Scientist: What is the target?

Colleague: A DNA-binding transcriptional regulator of the MarR family, or possibly one domain of it.

Scientist: The binder is a 64-residue minibinder, and these are the sequences.

Target: MNETTVIGSTFEISQRILLMLNTLSDMQLDEHQIAAIDFISIYAADFNILDENLHGYGNYRFSEYPARKTLISNALKQLILCRYVTLAANSSGFTYAITDSGKAFIHKIHNNYAKEYAIAVKAVIGQFEGADFKDMYQEIIRIINLSTKEMTLNE

Starting binder: SLKEIYEEIVEALREGKITEEQIEEFMKYLPPQIQQVFLAAVEIRKPSNIEFFRDVLEEYLAQQ

The two are predicted to dock like this:
């Protein structure tokens, strides 16, 4: 088993989640909202929100969405263990917020990717008021279906 | 030890039979960040919350 590959993926997703929660520090977001915002943000051009995709245009880029929920869940557990994220209970599950410790960590990150990701997150929330999961999910499914159709036609 | 008793606590949560005494005693074994997850799972006793707590605790134990 490739432990390094798994750890690397969790680490990258953990940093994006911290950037997202720092950018949206006035919101309480559940796991499903976080996964949807992240997915739309890294492929924002496909959703007609920004001019370019942060994660490119690979043919299978949308095959990742079903597995993303597990990756987000694992990252949130690690962020809690590191004390960078705190949670609140509610009837549907947990919502998550960045801690002062998490803010201190993220404020040390100074690179173009982090800046572009934060811009994408803000743009996504501008498009989807209140981070409404139903609205985001419907758009994600629409874009995934379009990508699948394009892939079939190009064979 | 925590590793020895946590399964009993998780099962008591799942069955809705956890007592105040069990909660107070078990809290003594948990680091602060896990205490918050445990208390949240006790407050809203949905299966998904309980399993999230178990997952966090097992990850912590794996890192020890």
């Amino acid at each position: 088993m490739n432990e390094t590959t798994v750890i690397g993926s969790t680490f990258e997703i953990s940093q994006r989640i911290l950037l997202m929660l720092n950018t949206l520090s006035d919101m309480q977001l559940d796991e499903h909202q976080i996964a949807a915002i992240d997915f739309i943000s890294i492929y924002a051009a496909d959703f007609n929100i920004l001019d370019e995709n942060l994660h490119g245009y690979g043919n299978y880029r949308f095959s990742e969405y079903p597995a993303r929920k597990t990756l987000i869940s694992n990252a949130l557990k690690q962020l809690i263990l590191c004390r960078y994220v705190t949670l609140a209970a509610n009837s549907s599950g947990f919502t998550y917020a960045i801690t002062d410790s998490g803010k201190a960590f993220i404020h040390k990150i100074h690179n173009n990717y982090a800046k572009e990701y934060a811009i994408a997150v803000k743009a996504v929330i501008g498009q989807f008021e209140g981070a409404d999961f139903k609205d985001m999910y419907q758009e994600i499914i629409r874009i995934i279906n379009l990508s699948t159709k394009e892939m079939t036609l190009n064979e | 030890s925590l590793k020895e008793i946590y399964e009993e606590i998780v099962e008591a949560l799942r069955e809705g039979k956890i007592t105040e005494e069990q909660i107070e005693e078990f809290m003594k074994y948990l680091p602060p960040q896990i205490q918050q997850v445990f208390l949240a799972a006790v407050e809203i006793r949905k299966p998904s919350n309980i399993e999230f707590f178990r997952d966090v605790l097992e990850e912590y134990l794996a890192q020890q």

Where is the site?

Colleague: It spans a helical stretch of the target, including K77, Q78, I80 and L81, the loop residue R83, and strands carrying T86, L87, A89, F94 and Y96. The binder meets it mainly with helices 3 and 4. All structures and outcomes here come from computation, not measurement.

Scientist: Each variant is compared with the reference, the best design so far. What happens with I to Y at binder position 34?

Colleague: It ranks worse. I34, in helix 3, rests against the target's L81, and with tyrosine the model cannot place the binder reliably. A large ring with a polar tip may fit poorly there.

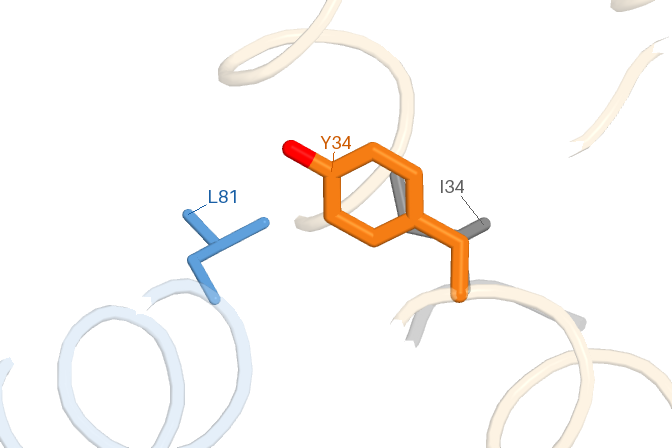
I to Y at position 34 near L81, with the old side chain gray, the new one orange and target residues blue. The close-ups each come from a single predicted structure, whose polar contacts are dashed; the description keeps to bonds found in a majority of the models.

Scientist: And V to Y at position 56?

Colleague: That variant is less likely to bind, by the model. V56 lies in helix 4 against the target's K77 and L81. Tyrosine leaves the binding arrangement uncertain, perhaps because the space suits something compact.

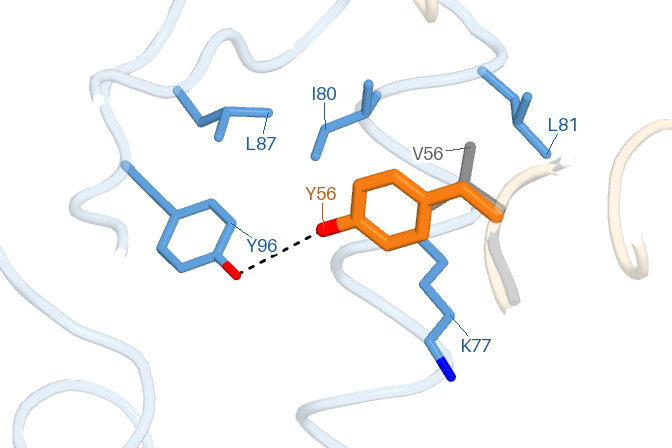
V to Y at position 56, with target residues K77, I80 and L81.

Scientist: What about Q to D at position 33?

Colleague: It ranks lower. Q33, in helix 3, touches the target's I80, L81 and R83, and hydrogen-bonds to R83 and the backbone of L81. Aspartate might seem a partner for arginine, but no dependable pose emerges. It is shorter and cannot donate a hydrogen bond, which may matter here.

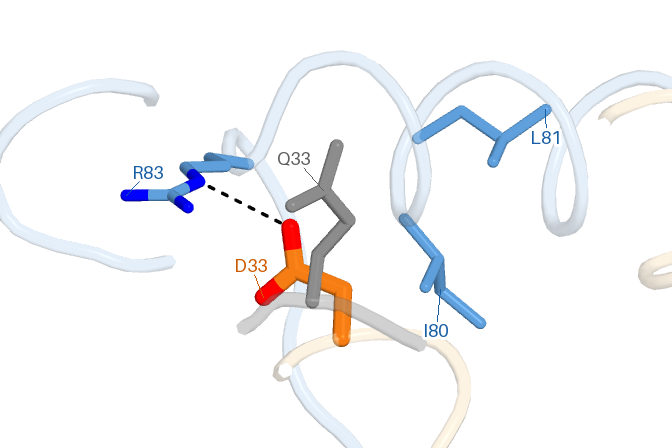
Q to D at position 33, with target residues I80, L81 and R83.

Scientist: How does F to D at position 52 fare?

Colleague: It comes out behind in the prediction. F52 reaches from helix 4 to the target's K77, I80 and F94, and with aspartate the model settles on no clear complex. A small charged group is probably a poor replacement for a ring on this largely nonpolar patch.

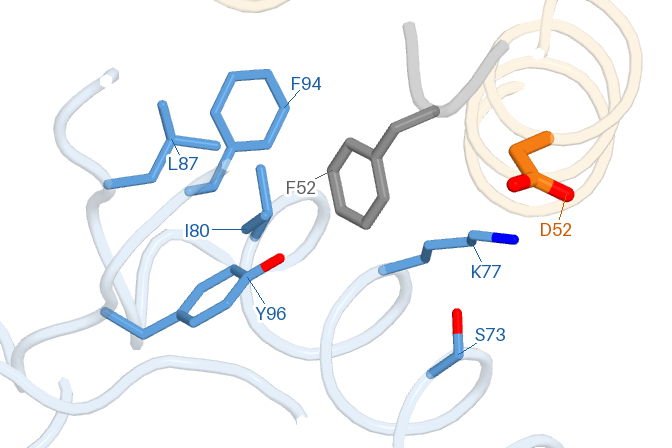
F to D at position 52, laid onto the earlier design's pose, with target residues K77, I80 and F94.

Scientist: What does A to T at position 41 do?

Colleague: It ranks far better and becomes the reference. A41, in helix 3, has no consistent contact with the target, whereas threonine just grazes F94. The binder's loop residue K46 also gains a hydrogen bond to the backbone of the target's S92. Threonine may help seat the neighbouring loop, though such modest contacts don't fully explain so large a gain.

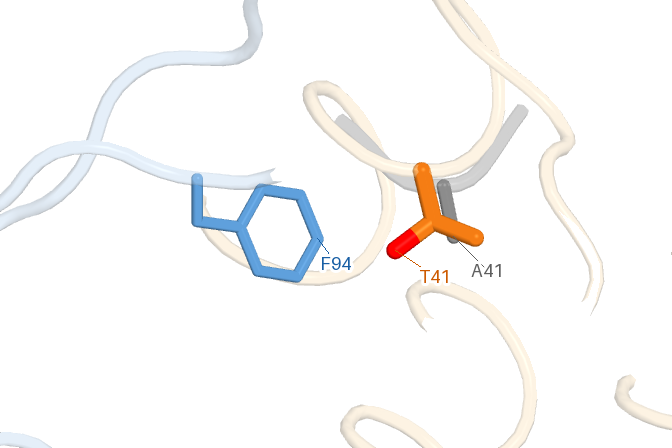
A to T at position 41, with target residue F94.

Scientist: With T41 in place, what about N to F at position 49?

Colleague: The variant ranks far lower. N49, in helix 4, sits against the target's G93 and F94. Phenylalanine could in principle stack with F94, but the binder's placement becomes unreliable, suggesting too little room for a ring.

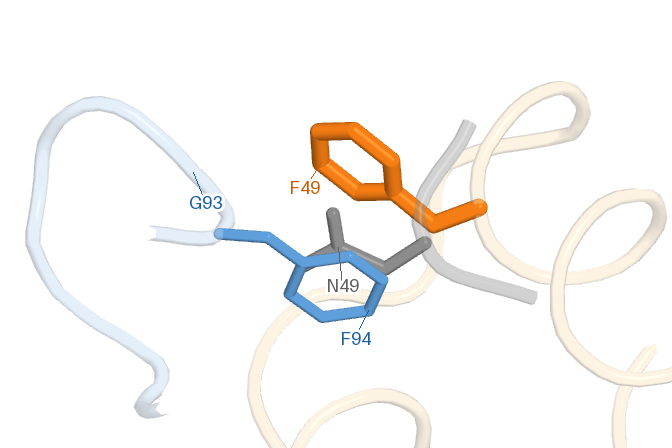
N to F at position 49, with target residues G93 and F94.

Scientist: Suppose Q to L at position 33 comes with I to R at position 34?

Colleague: Together they are much less likely to bind, by the model, and there is no trustworthy pose. Leucine cannot make Q33's hydrogen bonds, and arginine brings a charge to where I34 meets the target's L81. Either substitution could be responsible.

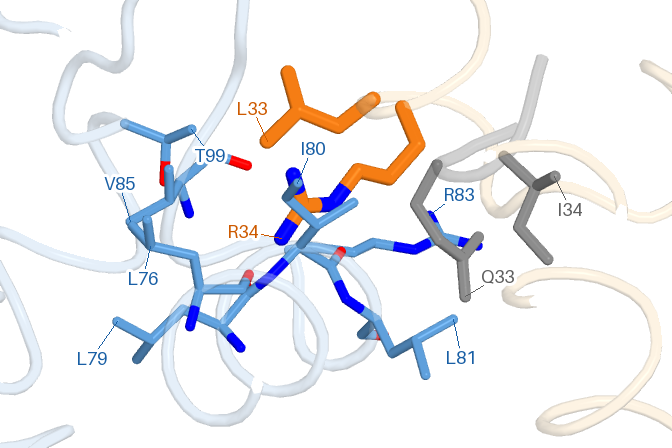
Q to L at position 33 and I to R at position 34, laid onto the earlier design's pose, with target residues I80, L81 and R83.

Scientist: And E to L at position 59?

Colleague: This one ranks higher and is the new reference. E59, in helix 4, hydrogen-bonds to the target's Q78 and touches L81. Leucine gives up Q78 and lies against K77 and L81. Lysine has a long hydrocarbon stem, so a nonpolar contact spanning that stem and L81 may be worth more than an exposed hydrogen bond.

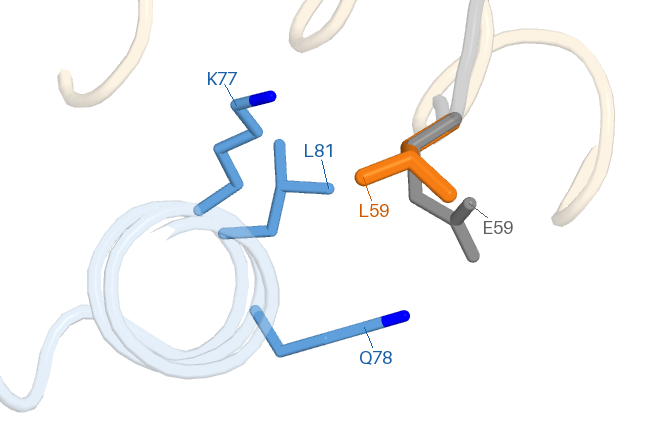
E to L at position 59, with target residues K77, Q78 and L81.

Scientist: What about Q to L at position 36 with F to I at position 52?

Colleague: The pair falls far behind in the prediction. In the reference, Q36 of helix 3 only brushes the target's T86 and L87, while F52 contacts K77, I80, F94 and Y96. The variant has no well-defined pose. Losing the ring seems the likelier cause, but the substitutions aren't separated.

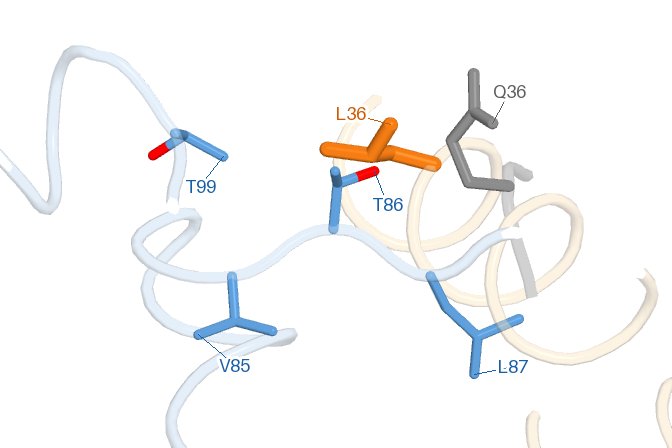
Q to L at position 36, laid onto the earlier design's pose, with target residues T86 and L87.

Scientist: And E to L at position 43 with L to F at position 59?

Colleague: That ranks far worse. Position 43, in helix 3, touches the target's A89 with either side chain. At 59, phenylalanine keeps K77 but exchanges L81 for N74. The ring may be too bulky to sit where leucine does, although the change at 43 could also contribute.

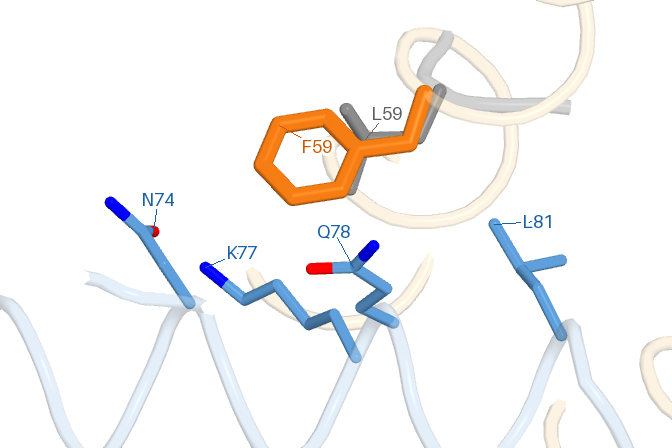
L to F at position 59, with target residues N74, K77 and L81.

Scientist: How about Q to H at position 33 with E to K at position 43?

Colleague: The variant comes out ahead in the prediction, so both substitutions enter the reference. H33 stays against the target's L81 and R83 and keeps the hydrogen bond to R83, but loses I80 and the bond to the L81 backbone. K43 touches A89 just as glutamate does, with the opposite charge. These contacts don't explain the gain, and neither substitution can take the credit alone.

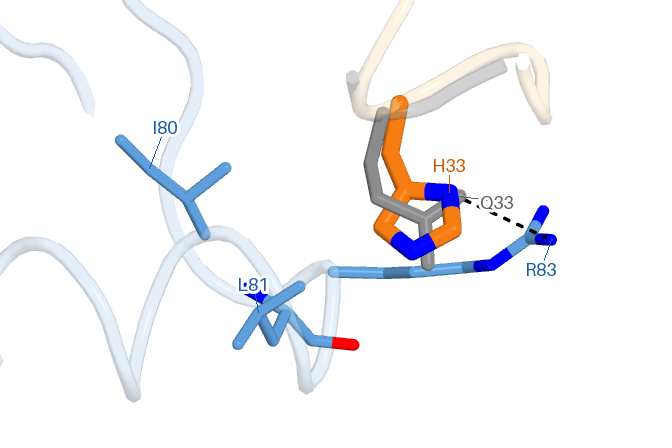
Q to H at position 33, with target residues I80, L81 and R83.

Scientist: What happens with D to R at position 55?

Colleague: It is far less likely to bind, by the model. D55, in helix 4, forms a salt bridge with the target's K77. Arginine still touches K77, but the bridge is gone, and the binder's V56 loses contact with L81. Facing like charges probably push this part of the helix out of place.

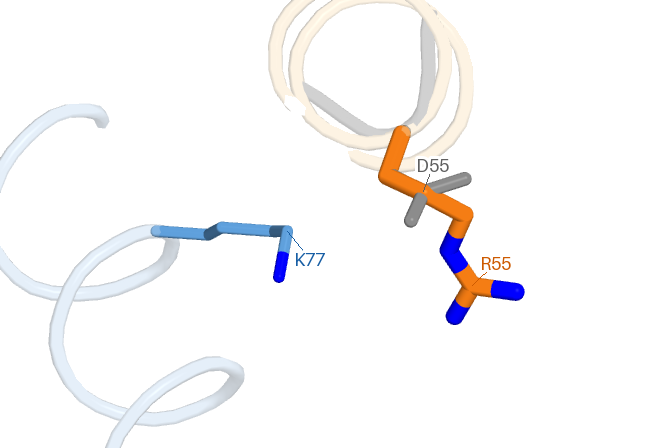
D to R at position 55, with target residue K77.

Scientist: And V to Y at position 56, now with Q to N at position 63?

Colleague: It ranks much lower, and the model is unsure how the binder sits. V56 contacts the target's K77 and L81, whereas Q63, further along helix 4, only skims Q78 and L81. Tyrosine at 56 also ranks worse on its own, so crowding there is a reasonable suspect. The effect of asparagine is unknown.

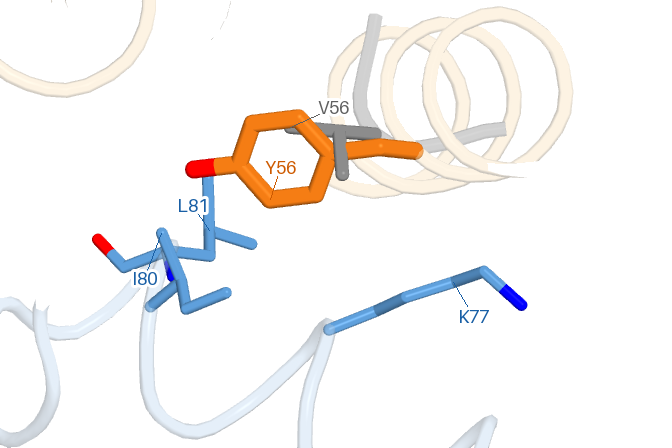
V to Y at position 56, with target residues K77, I80 and L81.

Scientist: What about L to V at position 59?

Colleague: Valine comes out far behind in the prediction. It keeps the target's L81 but no longer reaches K77. Elsewhere, the binder's V37 loses I80 and its I44 loses G93, so the shorter side chain seems to alter how the whole binder is seated.

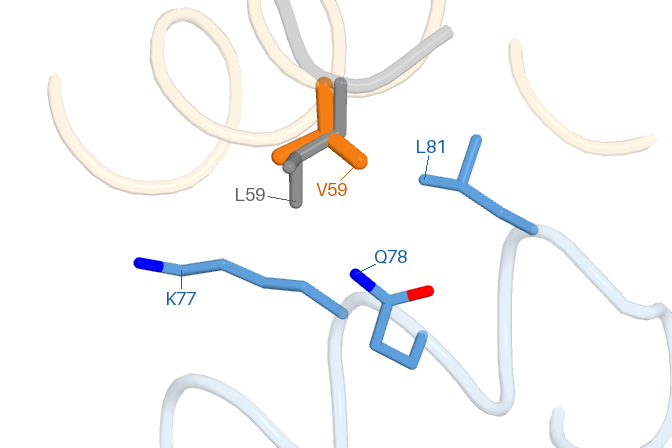
L to V at position 59, with target residues K77, Q78 and L81.

Scientist: And F to V at position 52 with Q to G at position 63?

Colleague: The combination ranks far worse, with no convincing pose. In this reference, F52 touches the target's K77, I80, L87, F94 and Y96, a spread that valine is probably too small to cover. Q63 has only glancing contacts, but glycine can destabilize a helix, so both substitutions may count.

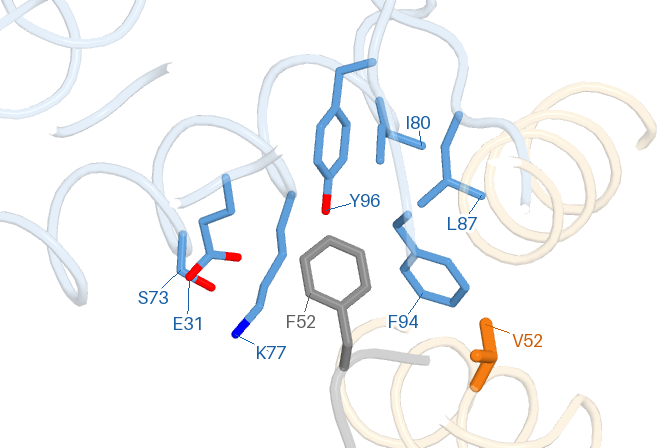
F to V at position 52, laid onto the earlier design's pose, with target residues K77, I80, L87, F94 and Y96.

Scientist: How does F to L at position 52 compare?

Colleague: It ranks far lower. Of phenylalanine's target partners, leucine keeps only F94. Helix 3 also loses contacts: I34 with the target's L81, V37 with I80, and A40 with A89. Being nonpolar is apparently not enough here, and the broad, flat ring may steady both helices on the target.

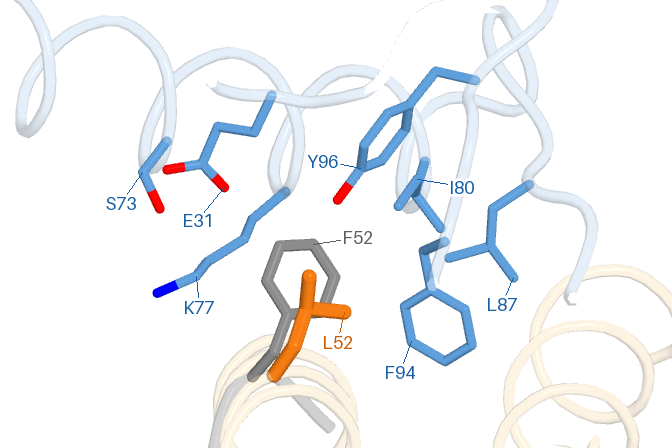
F to L at position 52, with target residues K77, I80, L87, F94 and Y96.

Scientist: What about L to I at position 59?

Colleague: By the model, it is much less likely to bind. Isoleucine retains the target's L81 but misses K77, and the binder's I34 loses L81. It is the same size as leucine but, like valine, branches right next to the backbone, so shape probably makes the difference.

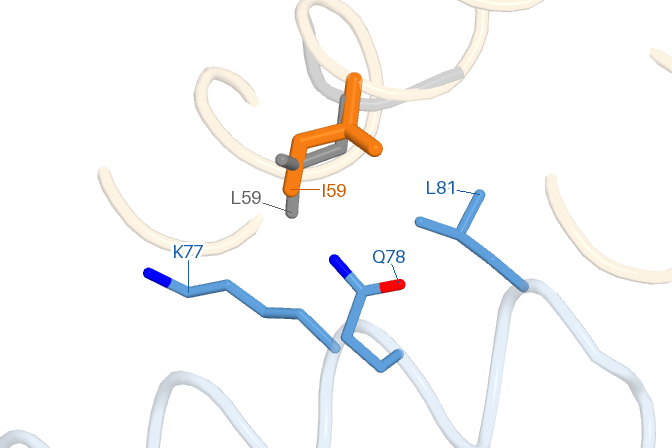
L to I at position 59, with target residues K77, Q78 and L81.

Scientist: And F to H at position 52?

Colleague: It ends up far behind in the prediction, without a reliable placement. Histidine is also aromatic, but it is smaller and more polar, and presumably a poor match for the target's I80, L87, F94 and Y96 that surround F52.

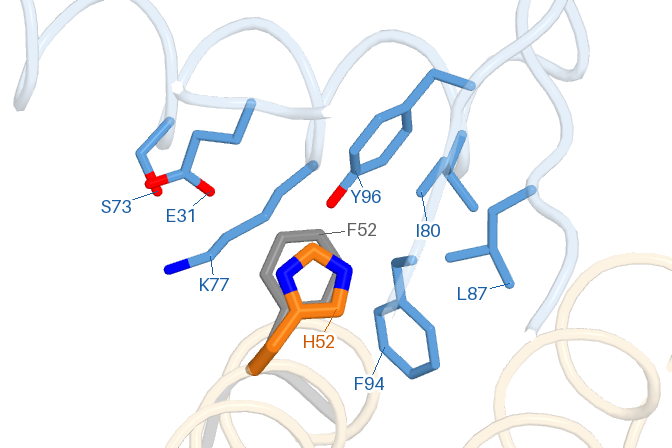
F to H at position 52, with target residues K77, I80, L87, F94 and Y96.

Scientist: Which design is best overall?

Colleague: The one carrying Q to H at position 33, A to T at 41, E to K at 43 and E to L at 59. It ranks far better than the start, and its predicted interface is confident.

Final binder: SLKEIYEEIVEALREGKITEEQIEEFMKYLPPHIQQVFLATVKIRKPSNIEFFRDVLELYLAQQ

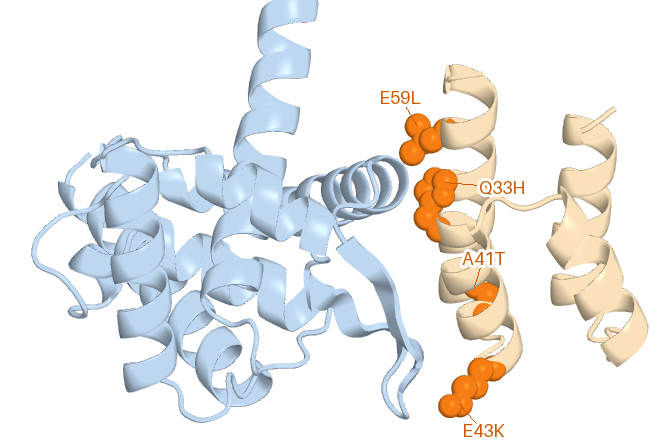
The whole final complex, with the target pale blue, the binder pale orange and the side chains that differ from the start as orange spheres.

Scientist: So what does this target want from a binder?

Colleague: The predictions favor a closely fitted nonpolar core. On helix 4, that means phenylalanine at 52, reaching from the target's helix to its strands, a compact valine at 56, and leucine at 59 spanning K77 and L81. On helix 3, I34 and V37 cover the target's L81 and I80.

Around that core, they favor an acidic residue at 55 opposite K77, threonine at 41, and a neutral hydrogen-bonding residue at 33 beside R83. Histidine there is supported only in combination with lysine at 43.

The changes to avoid, by the model, are smaller or more polar residues at 52, bulky rings at 34, 49 and 56, valine or isoleucine at 59, aspartate at 33, and a positive charge at 55.